A phenylalanine on a long helix marks one end of the binding site on large ribosomal subunit protein uL29 from Candidatus Paceibacterota. Arginines flank the middle of the site, and leucines and a methionine form a nonpolar patch at the other end.

Target sequence: MKQNDIRKLHELESLDLAQKLSELRRSFVSLRLQKFAGKLTNQAQVSHLAKDIARVLTVMKEKTKVIA

Starting minibinder, 91 residues: SEEELEAIDRRLKAIFVGRMKELLDLYDAKIQEKIDSGRYSLEEIVAAMDRIDGAMLDAIDEMAALDPAEPEAFDRLEAVTNELEAFIRNQ

The predicted pose of the binder on its target:
Amino acid sequence: MKQNDIRKLHELESLDLAQKLSELRRSFVSLRLQKFAGKLTNQAQVSHLAKDIARVLTVMKEKTKVIA
Amino acid sequence: SEEELEAIDRRLKAIFVGRMKELLDLYDAKIQEKIDSGRYSLEEIVAAMDRIDGAMLDAIDEMAALDPAEPEAFDRLEAVTNELEAFIRNQ
């Protein structure tokens, strides 16, 4: 992932980040359900979402450390 | 027969997926309630998400390992989804 994408995440407020995280986690579970049902054709999406979730969590932890 | 087993497997999967979609809606509502209430820190909201995500993914893994030929397969499906629903509601 490019540094510009990570910097754009840092511009979001903490509540906006929480909302973004919720959307990504719902999508991740939904893709896992599609895989379970044998209907998933783009398996790279699962790995991509997992990485995006980890990046959002890292940004949120950095904001928490700064605030606390 | 193999045809009967395939039909059972498809039915189990369809029922589980349908229940999980309902539980995803419950999950979304639970997290939004925490955000809207203003009573939870960001850290507490993320921790609730982590707990629910883990439980939902564990349920998927458990159902993926389930043998559809087992006579208790549908009872196990019901137990997994009922336990998951109760877990989510208690978060």

Two binder helices cover the site, and both touch the target's Phe36 and Leu33. Helix 1 offers aspartates to target Arg26, while helix 2 pairs with target Arg25 and Arg32 and reaches the patch around target Leu21 and Met60.

All structures and binding outcomes here are predictions from modelled interfaces, not measurements. Each variant is ranked against the working design, the best one up to that point.

## Trial 1: positions 42 and 60

The pair p.Leu42Thr + p.Ile60Phe is predicted to be very harmful. On helix 2, Leu42 rests against target Ser14 and Met60, and Ile60 against target Leu33 and Phe36. The variant cannot be placed reliably, so its contacts are unknown. Threonine offers less nonpolar surface and phenylalanine needs more room, and either could be responsible.

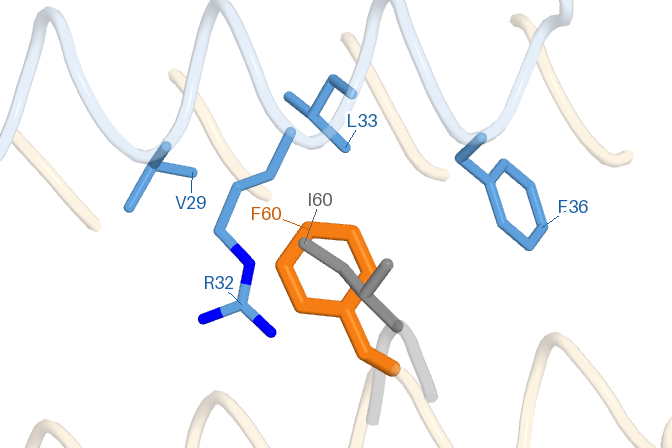
The p.Ile60Phe site, with the old side chain gray, the new one orange, and target Val29, Arg32, Leu33 and Phe36 blue. Each close-up shows one of several predicted models, with close polar atoms joined by dashes; the text counts only contacts that most of the models share.

## Trial 2: positions 46 and 61

With p.Val46Leu + p.Asp61Gly, computed binding goes down. Binder position 46 keeps target Met60 but trades target Leu21 for Leu57. Glycine gives up the salt bridge to target Arg32, and the bridge from binder Asp50 to target Arg25 also disappears. Lost charge pairing, along with glycine's poor fit to helices, may explain the decline.

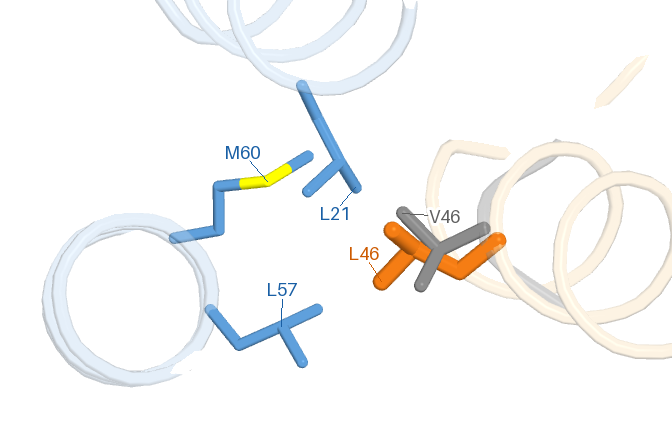
The p.Val46Leu site beside target Leu21, Leu57 and Met60.

## Trial 3: positions 42 and 50

The modelled interface deteriorates sharply under p.Leu42Arg + p.Asp50Ala, leaving no trustworthy binding geometry. Arginine puts a charge where leucine met target Ser14 and Met60, and alanine cannot keep the salt bridge to target Arg25. Both make the binder more positive, which plausibly suits this arginine-rich surface poorly.

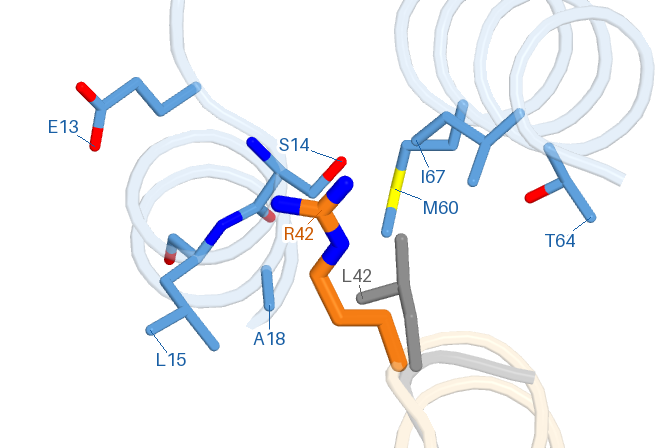
The p.Leu42Arg variant laid onto the working design's pose, near target Ser14, Leu15, Met60 and Thr64.

## Trial 4: positions 57 and 61

Together, p.Leu57Tyr + p.Asp61Glu are predicted to be harmless but bring no gain. Tyrosine lies against target Phe28 and Arg32 as leucine does, and glutamate preserves the salt bridge to that arginine. This stretch of helix 2 seems to accept larger side chains that do the same jobs. The working design stays as it is.

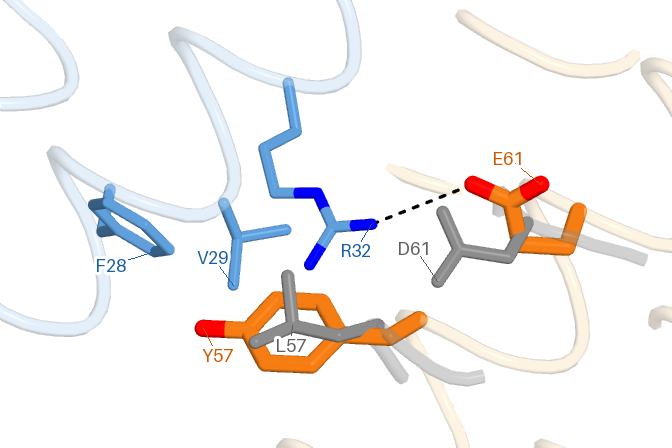
The p.Leu57Tyr + p.Asp61Glu sites with target Phe28, Val29 and Arg32.

## Trial 5: positions 13 and 46

After p.Lys13Met + p.Val46Phe, the modelled interaction gets much weaker. Binder Lys13 originally leans on target Phe36, and binder Val46 sits against target Leu21 and Met60. A rigid ring may be too bulky for that patch, but with no dependable model of the new complex, the two mutations cannot be judged separately.

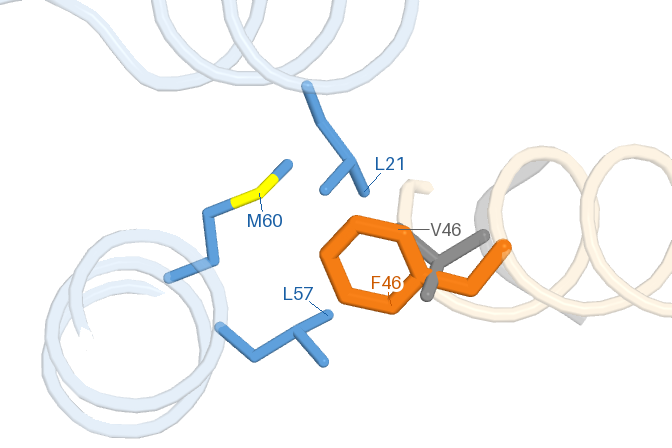
The p.Val46Phe site facing target Leu21, Leu57 and Met60.

## Trial 6: position 63

On its own, p.Met63Leu is predicted to be harmful. Both side chains reach from helix 2 to target Phe36, so the contacts do not explain the difference. Flexible, unbranched methionine may simply follow the ring more closely. The starting sequence remains the working design.

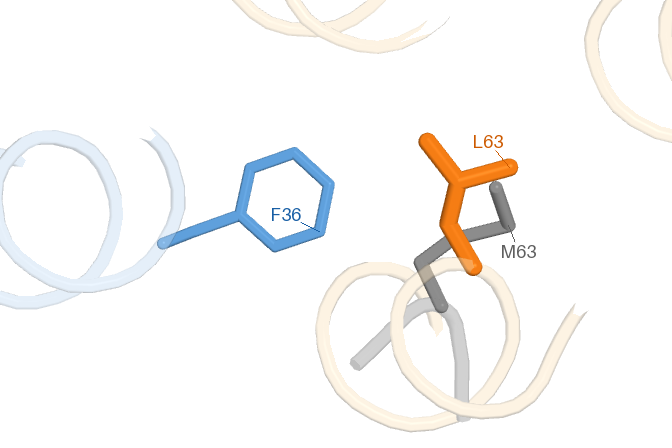
The p.Met63Leu site next to target Phe36.

## Trial 7: positions 35 and 42

With p.Ile35Leu + p.Leu42Ala, computed binding goes up. On helix 1, Ile35 only grazes target Leu15 and Gln19, whereas leucine settles against that glutamine. On helix 2, alanine keeps target Ser14 and lets go of target Met60. The reshaped pair may seat this end of the binder more comfortably, and both mutations are carried forward.

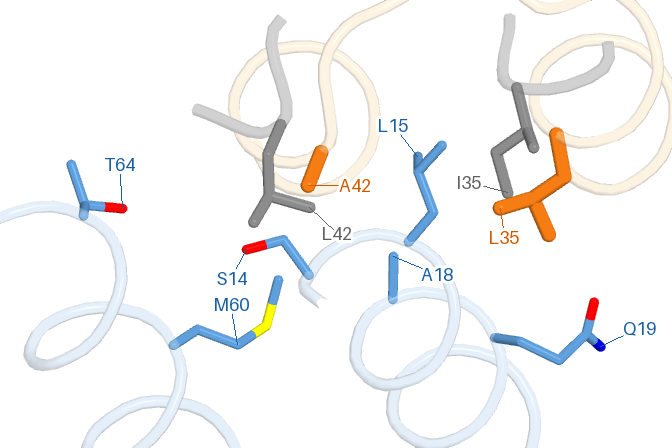
The p.Ile35Leu + p.Leu42Ala sites among target Ser14, Leu15, Gln19 and Met60.

## Trial 8: position 12

The modelled interface improves with p.Leu12Phe, which joins the working design. Leucine at this helix 1 position has no lasting contact with the target, while phenylalanine brushes target Phe36. Aromatic rings often associate favorably, but this touch is light and binder Ile60 loses its own contact with the same ring, so the explanation is incomplete.

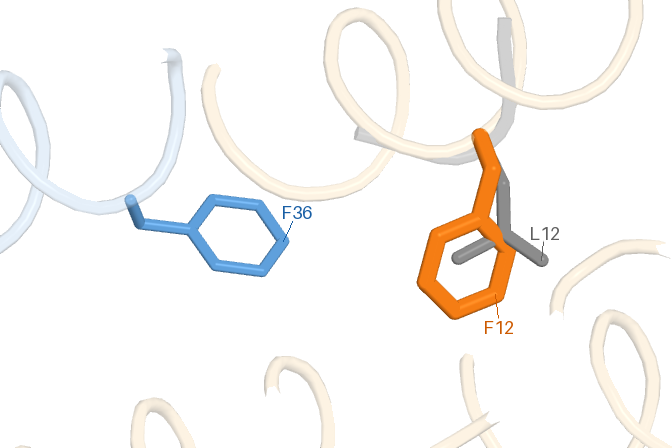
The p.Leu12Phe site with target Phe36.

## Trial 9: positions 28 and 63

Computed binding falls steeply with p.Asp28Asn + p.Met63Glu, and the variant finds no convincing position on the target. Neutral asparagine cannot reproduce the salt bridge from binder Asp28 to target Arg26. Glutamate brings a charge to where methionine covered target Phe36. Either mismatch could account for the loss.

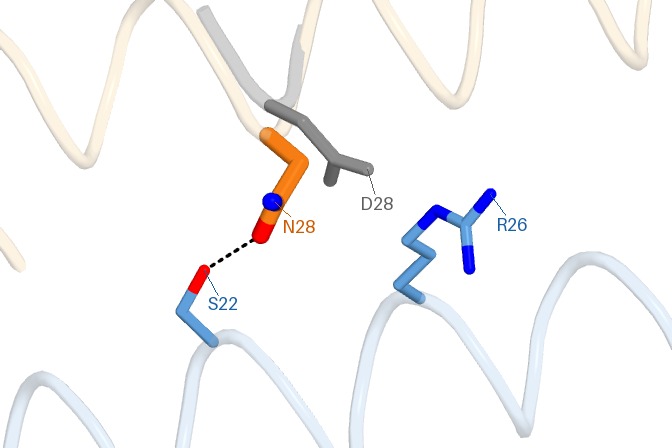
The p.Asp28Asn site near target Ser22 and Arg26.

## Trial 10: positions 20 and 53

The combination p.Met20Arg + p.Asp53Asn weakens the modelled interaction. Arginine still meets target Leu33, and asparagine stays against target Arg25 but without the salt bridge. Binder Phe16 and Val17 also lose touch with target Phe36. The cost may come from the missing charge pair, a disturbed helix 1, or both.

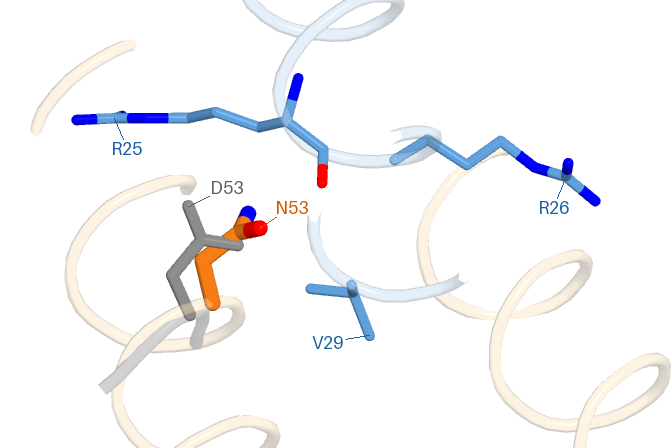
The p.Asp53Asn site beside target Arg25, Arg26 and Val29.

## Trial 11: position 49

The mutation p.Met49Gln is predicted to be helpful and is kept. Methionine on helix 2 lies across target Ala18, Leu21, Ser22 and Arg25. Glutamine retains most of that packing and adds hydrogen bonds to the target's Ala18 backbone and to its Arg25. A similar length with a polar tip appears to suit this partly polar surface. Elsewhere, binder Ala42 reaches target Leu15 and binder Glu43 hydrogen-bonds to target Thr64, while binder Met56 leaves target Val29.

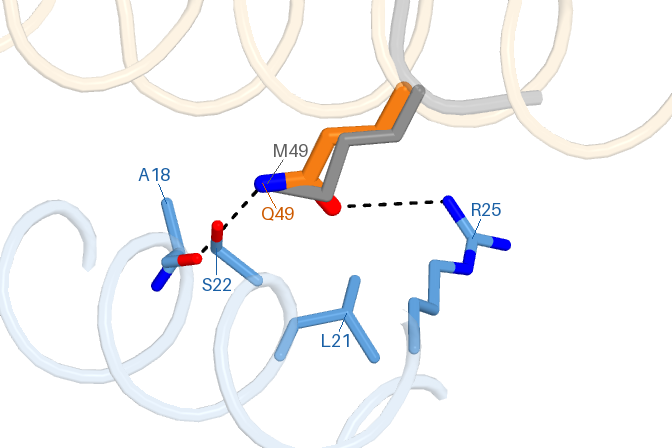
The p.Met49Gln site among target Ala18, Leu21, Ser22 and Arg25.

## Trial 12: position 64

Computed binding holds about level with p.Ala64Ser, which is not adopted. Alanine on helix 2 sits against target Phe36, whereas serine only skims it, and binder Ile60 loses contact with target Arg32. A small polar group seems tolerable at this edge of the interface.

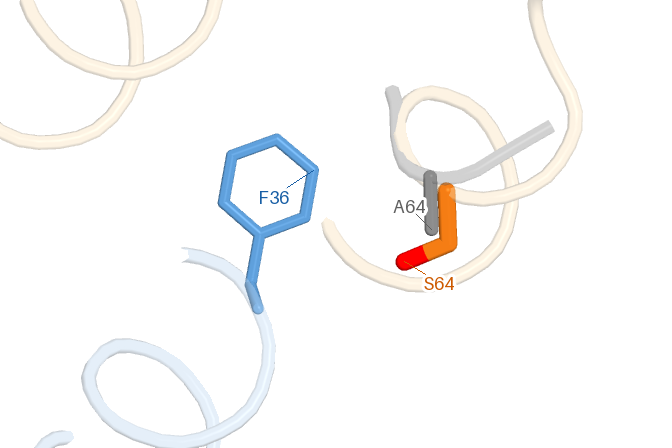
The p.Ala64Ser site alongside target Phe36.

## Trial 13: positions 41 and 50

Under p.Ser41Asn + p.Asp50Trp, the modelled interface deteriorates severely. Position 41, in a binder loop, loses a faint contact with target Leu15. Tryptophan replaces the salt bridge to target Arg25 with a backbone hydrogen bond and packing against that residue and target Leu21. The whole binder shifts, gaining some contacts, but its Leu24, Asp28 and Leu35 lose their packing against target Val29, Arg26 and Gln19, respectively. Making room for the large ring may be what unsettles helix 1.

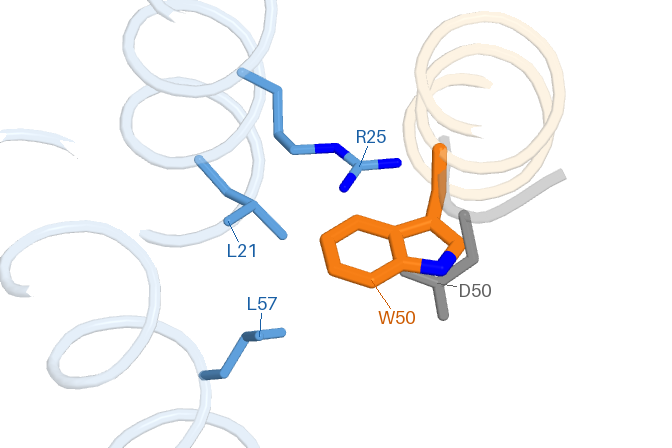
The p.Asp50Trp site with target Leu21, Arg25 and Leu57.

## Trial 14: positions 24 and 28

The pair p.Leu24Glu + p.Asp28Ser leaves the modelled interaction essentially unchanged. On helix 1, Leu24 touches target Arg26 and Val29, and Asp28 forms a salt bridge with that arginine. In the variant, glutamate supplies the bridge, keeps target Val29 and hydrogen-bonds to the backbone of target Ser30, while serine hydrogen-bonds to the arginine. Moving the charge by one helical turn looks like an even trade, and neither mutation is kept.

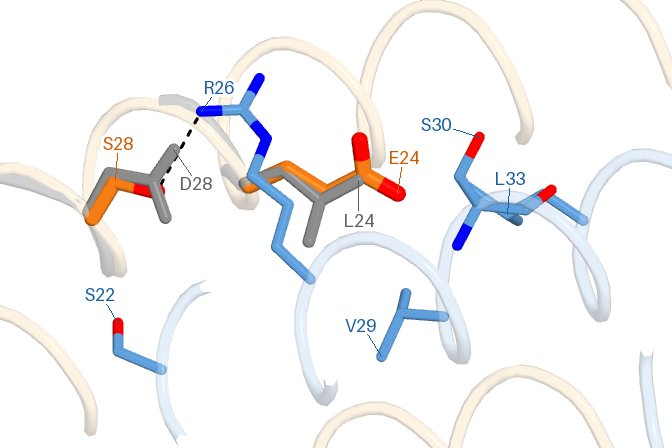
The p.Leu24Glu + p.Asp28Ser sites facing target Arg26, Val29 and Ser30.

## Trial 15: position 60

Tried alone, p.Ile60Phe is predicted to be very harmful. The ring touches target Arg32 and Leu33, just as isoleucine now does. Binder Leu24 gains target Ser30, but binder Phe12 and Val17 come away from target Phe36, and binder Glu43 loses its hydrogen bond to target Thr64. The extra bulk probably disrupts the fit elsewhere, and it may have contributed in trial 1 too.

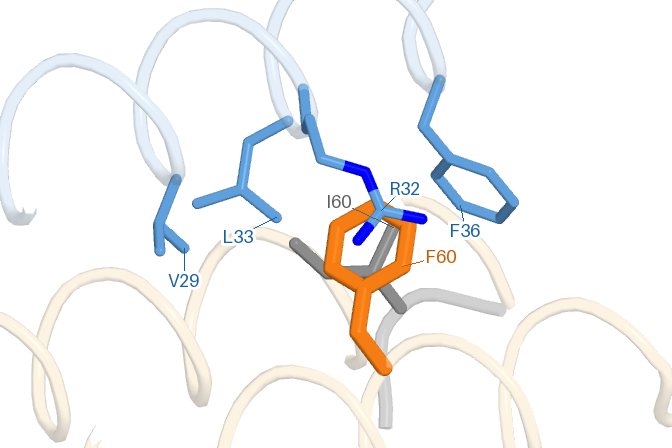
The p.Ile60Phe site among target Val29, Arg32, Leu33 and Phe36.

## Trial 16: positions 46 and 53

With p.Val46Met + p.Asp53Val, the modelled interaction gets stronger, and both enter the working design. Methionine keeps valine's contacts with target Leu21 and Met60, adding target Ala18 and a backbone hydrogen bond to target Arg25. Binder Asp53 by now touches that arginine without a salt bridge, so valine may sacrifice little while also reaching target Val29. Binder Tyr27 and Gln49 gain hydrogen bonds to target Ser22, suggesting a closer overall fit.

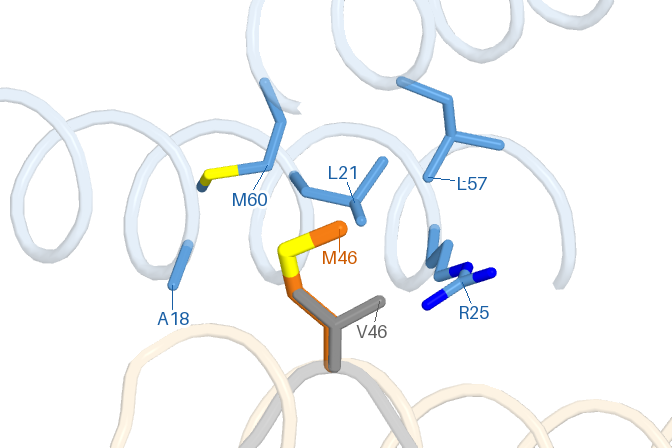
The p.Val46Met site near target Ala18, Leu21, Arg25 and Met60.

## Trial 17: positions 46 and 47

The mutations p.Met46Val + p.Ala47Asp make no appreciable difference to computed binding and are not retained. Valine still touches target Ala18, Leu21 and Met60 but lacks the backbone hydrogen bond to target Arg25, and binder Val53 slips off target Val29. Binder position 47 makes no stable contact either way. This hints that Val53 matters more than Met46 in the preceding gain, although the added aspartate clouds the comparison.

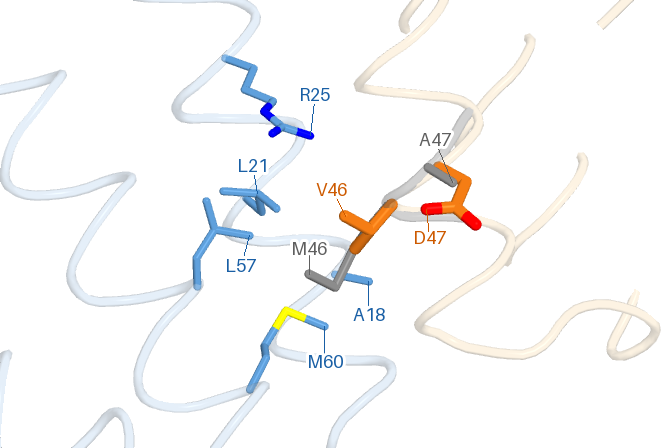
The p.Met46Val + p.Ala47Asp sites with target Ala18, Leu21, Arg25 and Met60.

## Trial 18: position 25

The mutation p.Asp25Gly is predicted to be harmless, with no benefit, so the working design stands. Glycine removes a helix 1 salt bridge to target Arg26, and binder Leu24 loses its backbone hydrogen bond to the same residue. The bridge may be dispensable because binder Asp28 still pairs with that arginine.

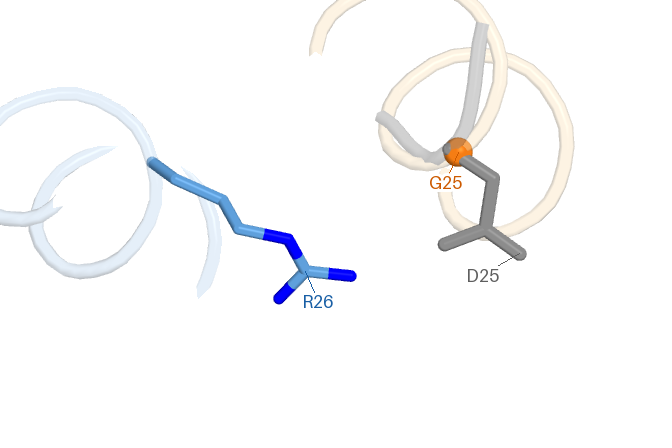
The p.Asp25Gly site beside target Arg26.

## The resulting design

The best design overall comes from trial 16 and carries p.Leu12Phe + p.Ile35Leu + p.Leu42Ala + p.Val46Met + p.Met49Gln + p.Asp53Val. Its predicted binding is far better than that of the start, and its interface is modelled with confidence.

Final sequence: SEEELEAIDRRFKAIFVGRMKELLDLYDAKIQEKLDSGRYSAEEIMAAQDRIVGAMLDAIDEMAALDPAEPEAFDRLEAVTNELEAFIRNQ

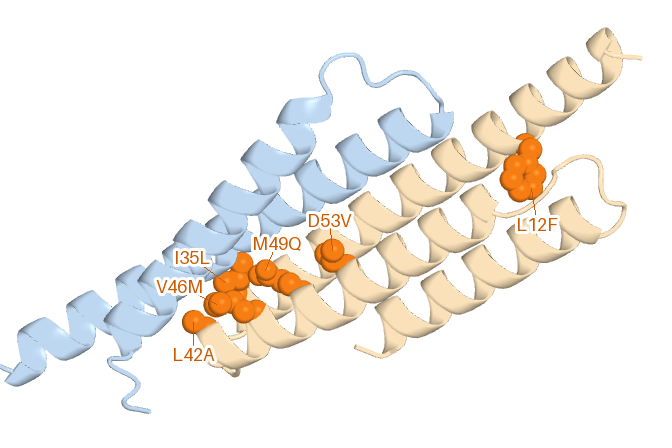
The final complex, with the target pale blue, the binder pale orange, and side chains that differ from the start as orange spheres.

## What this target wants

Around target Phe36 and Leu33, the predictions favor a closely fitted, largely nonpolar cover, supplied by binder Phe12, Lys13, Phe16, Val17, Met20, Ile60, Met63 and Ala64. Shape matters here: phenylalanine is preferred over leucine at 12, isoleucine over phenylalanine at 60, and methionine over leucine at 63.

Along the middle, they favor an acidic partner for each target arginine: binder Asp50 for Arg25, Asp28 or a glutamate at 24 for Arg26, and aspartate or glutamate at 61 for Arg32. The additional acids at binder positions 25 and 53 appear replaceable, with valine serving at 53. Glutamine at 49 combines packing with hydrogen bonding, and 57 accepts leucine or tyrosine.

Toward target Leu21 and Met60, the models favor binder Leu35 together with Ala42, and methionine or valine at 46. The clearest thing to avoid is phenylalanine at 60. Large rings at 46 or 50, new charges at 20, 42 or 63, and uncompensated loss of the acids at 28, 50 or 61 also accompany weaker predicted binding, though that evidence comes only from paired mutations.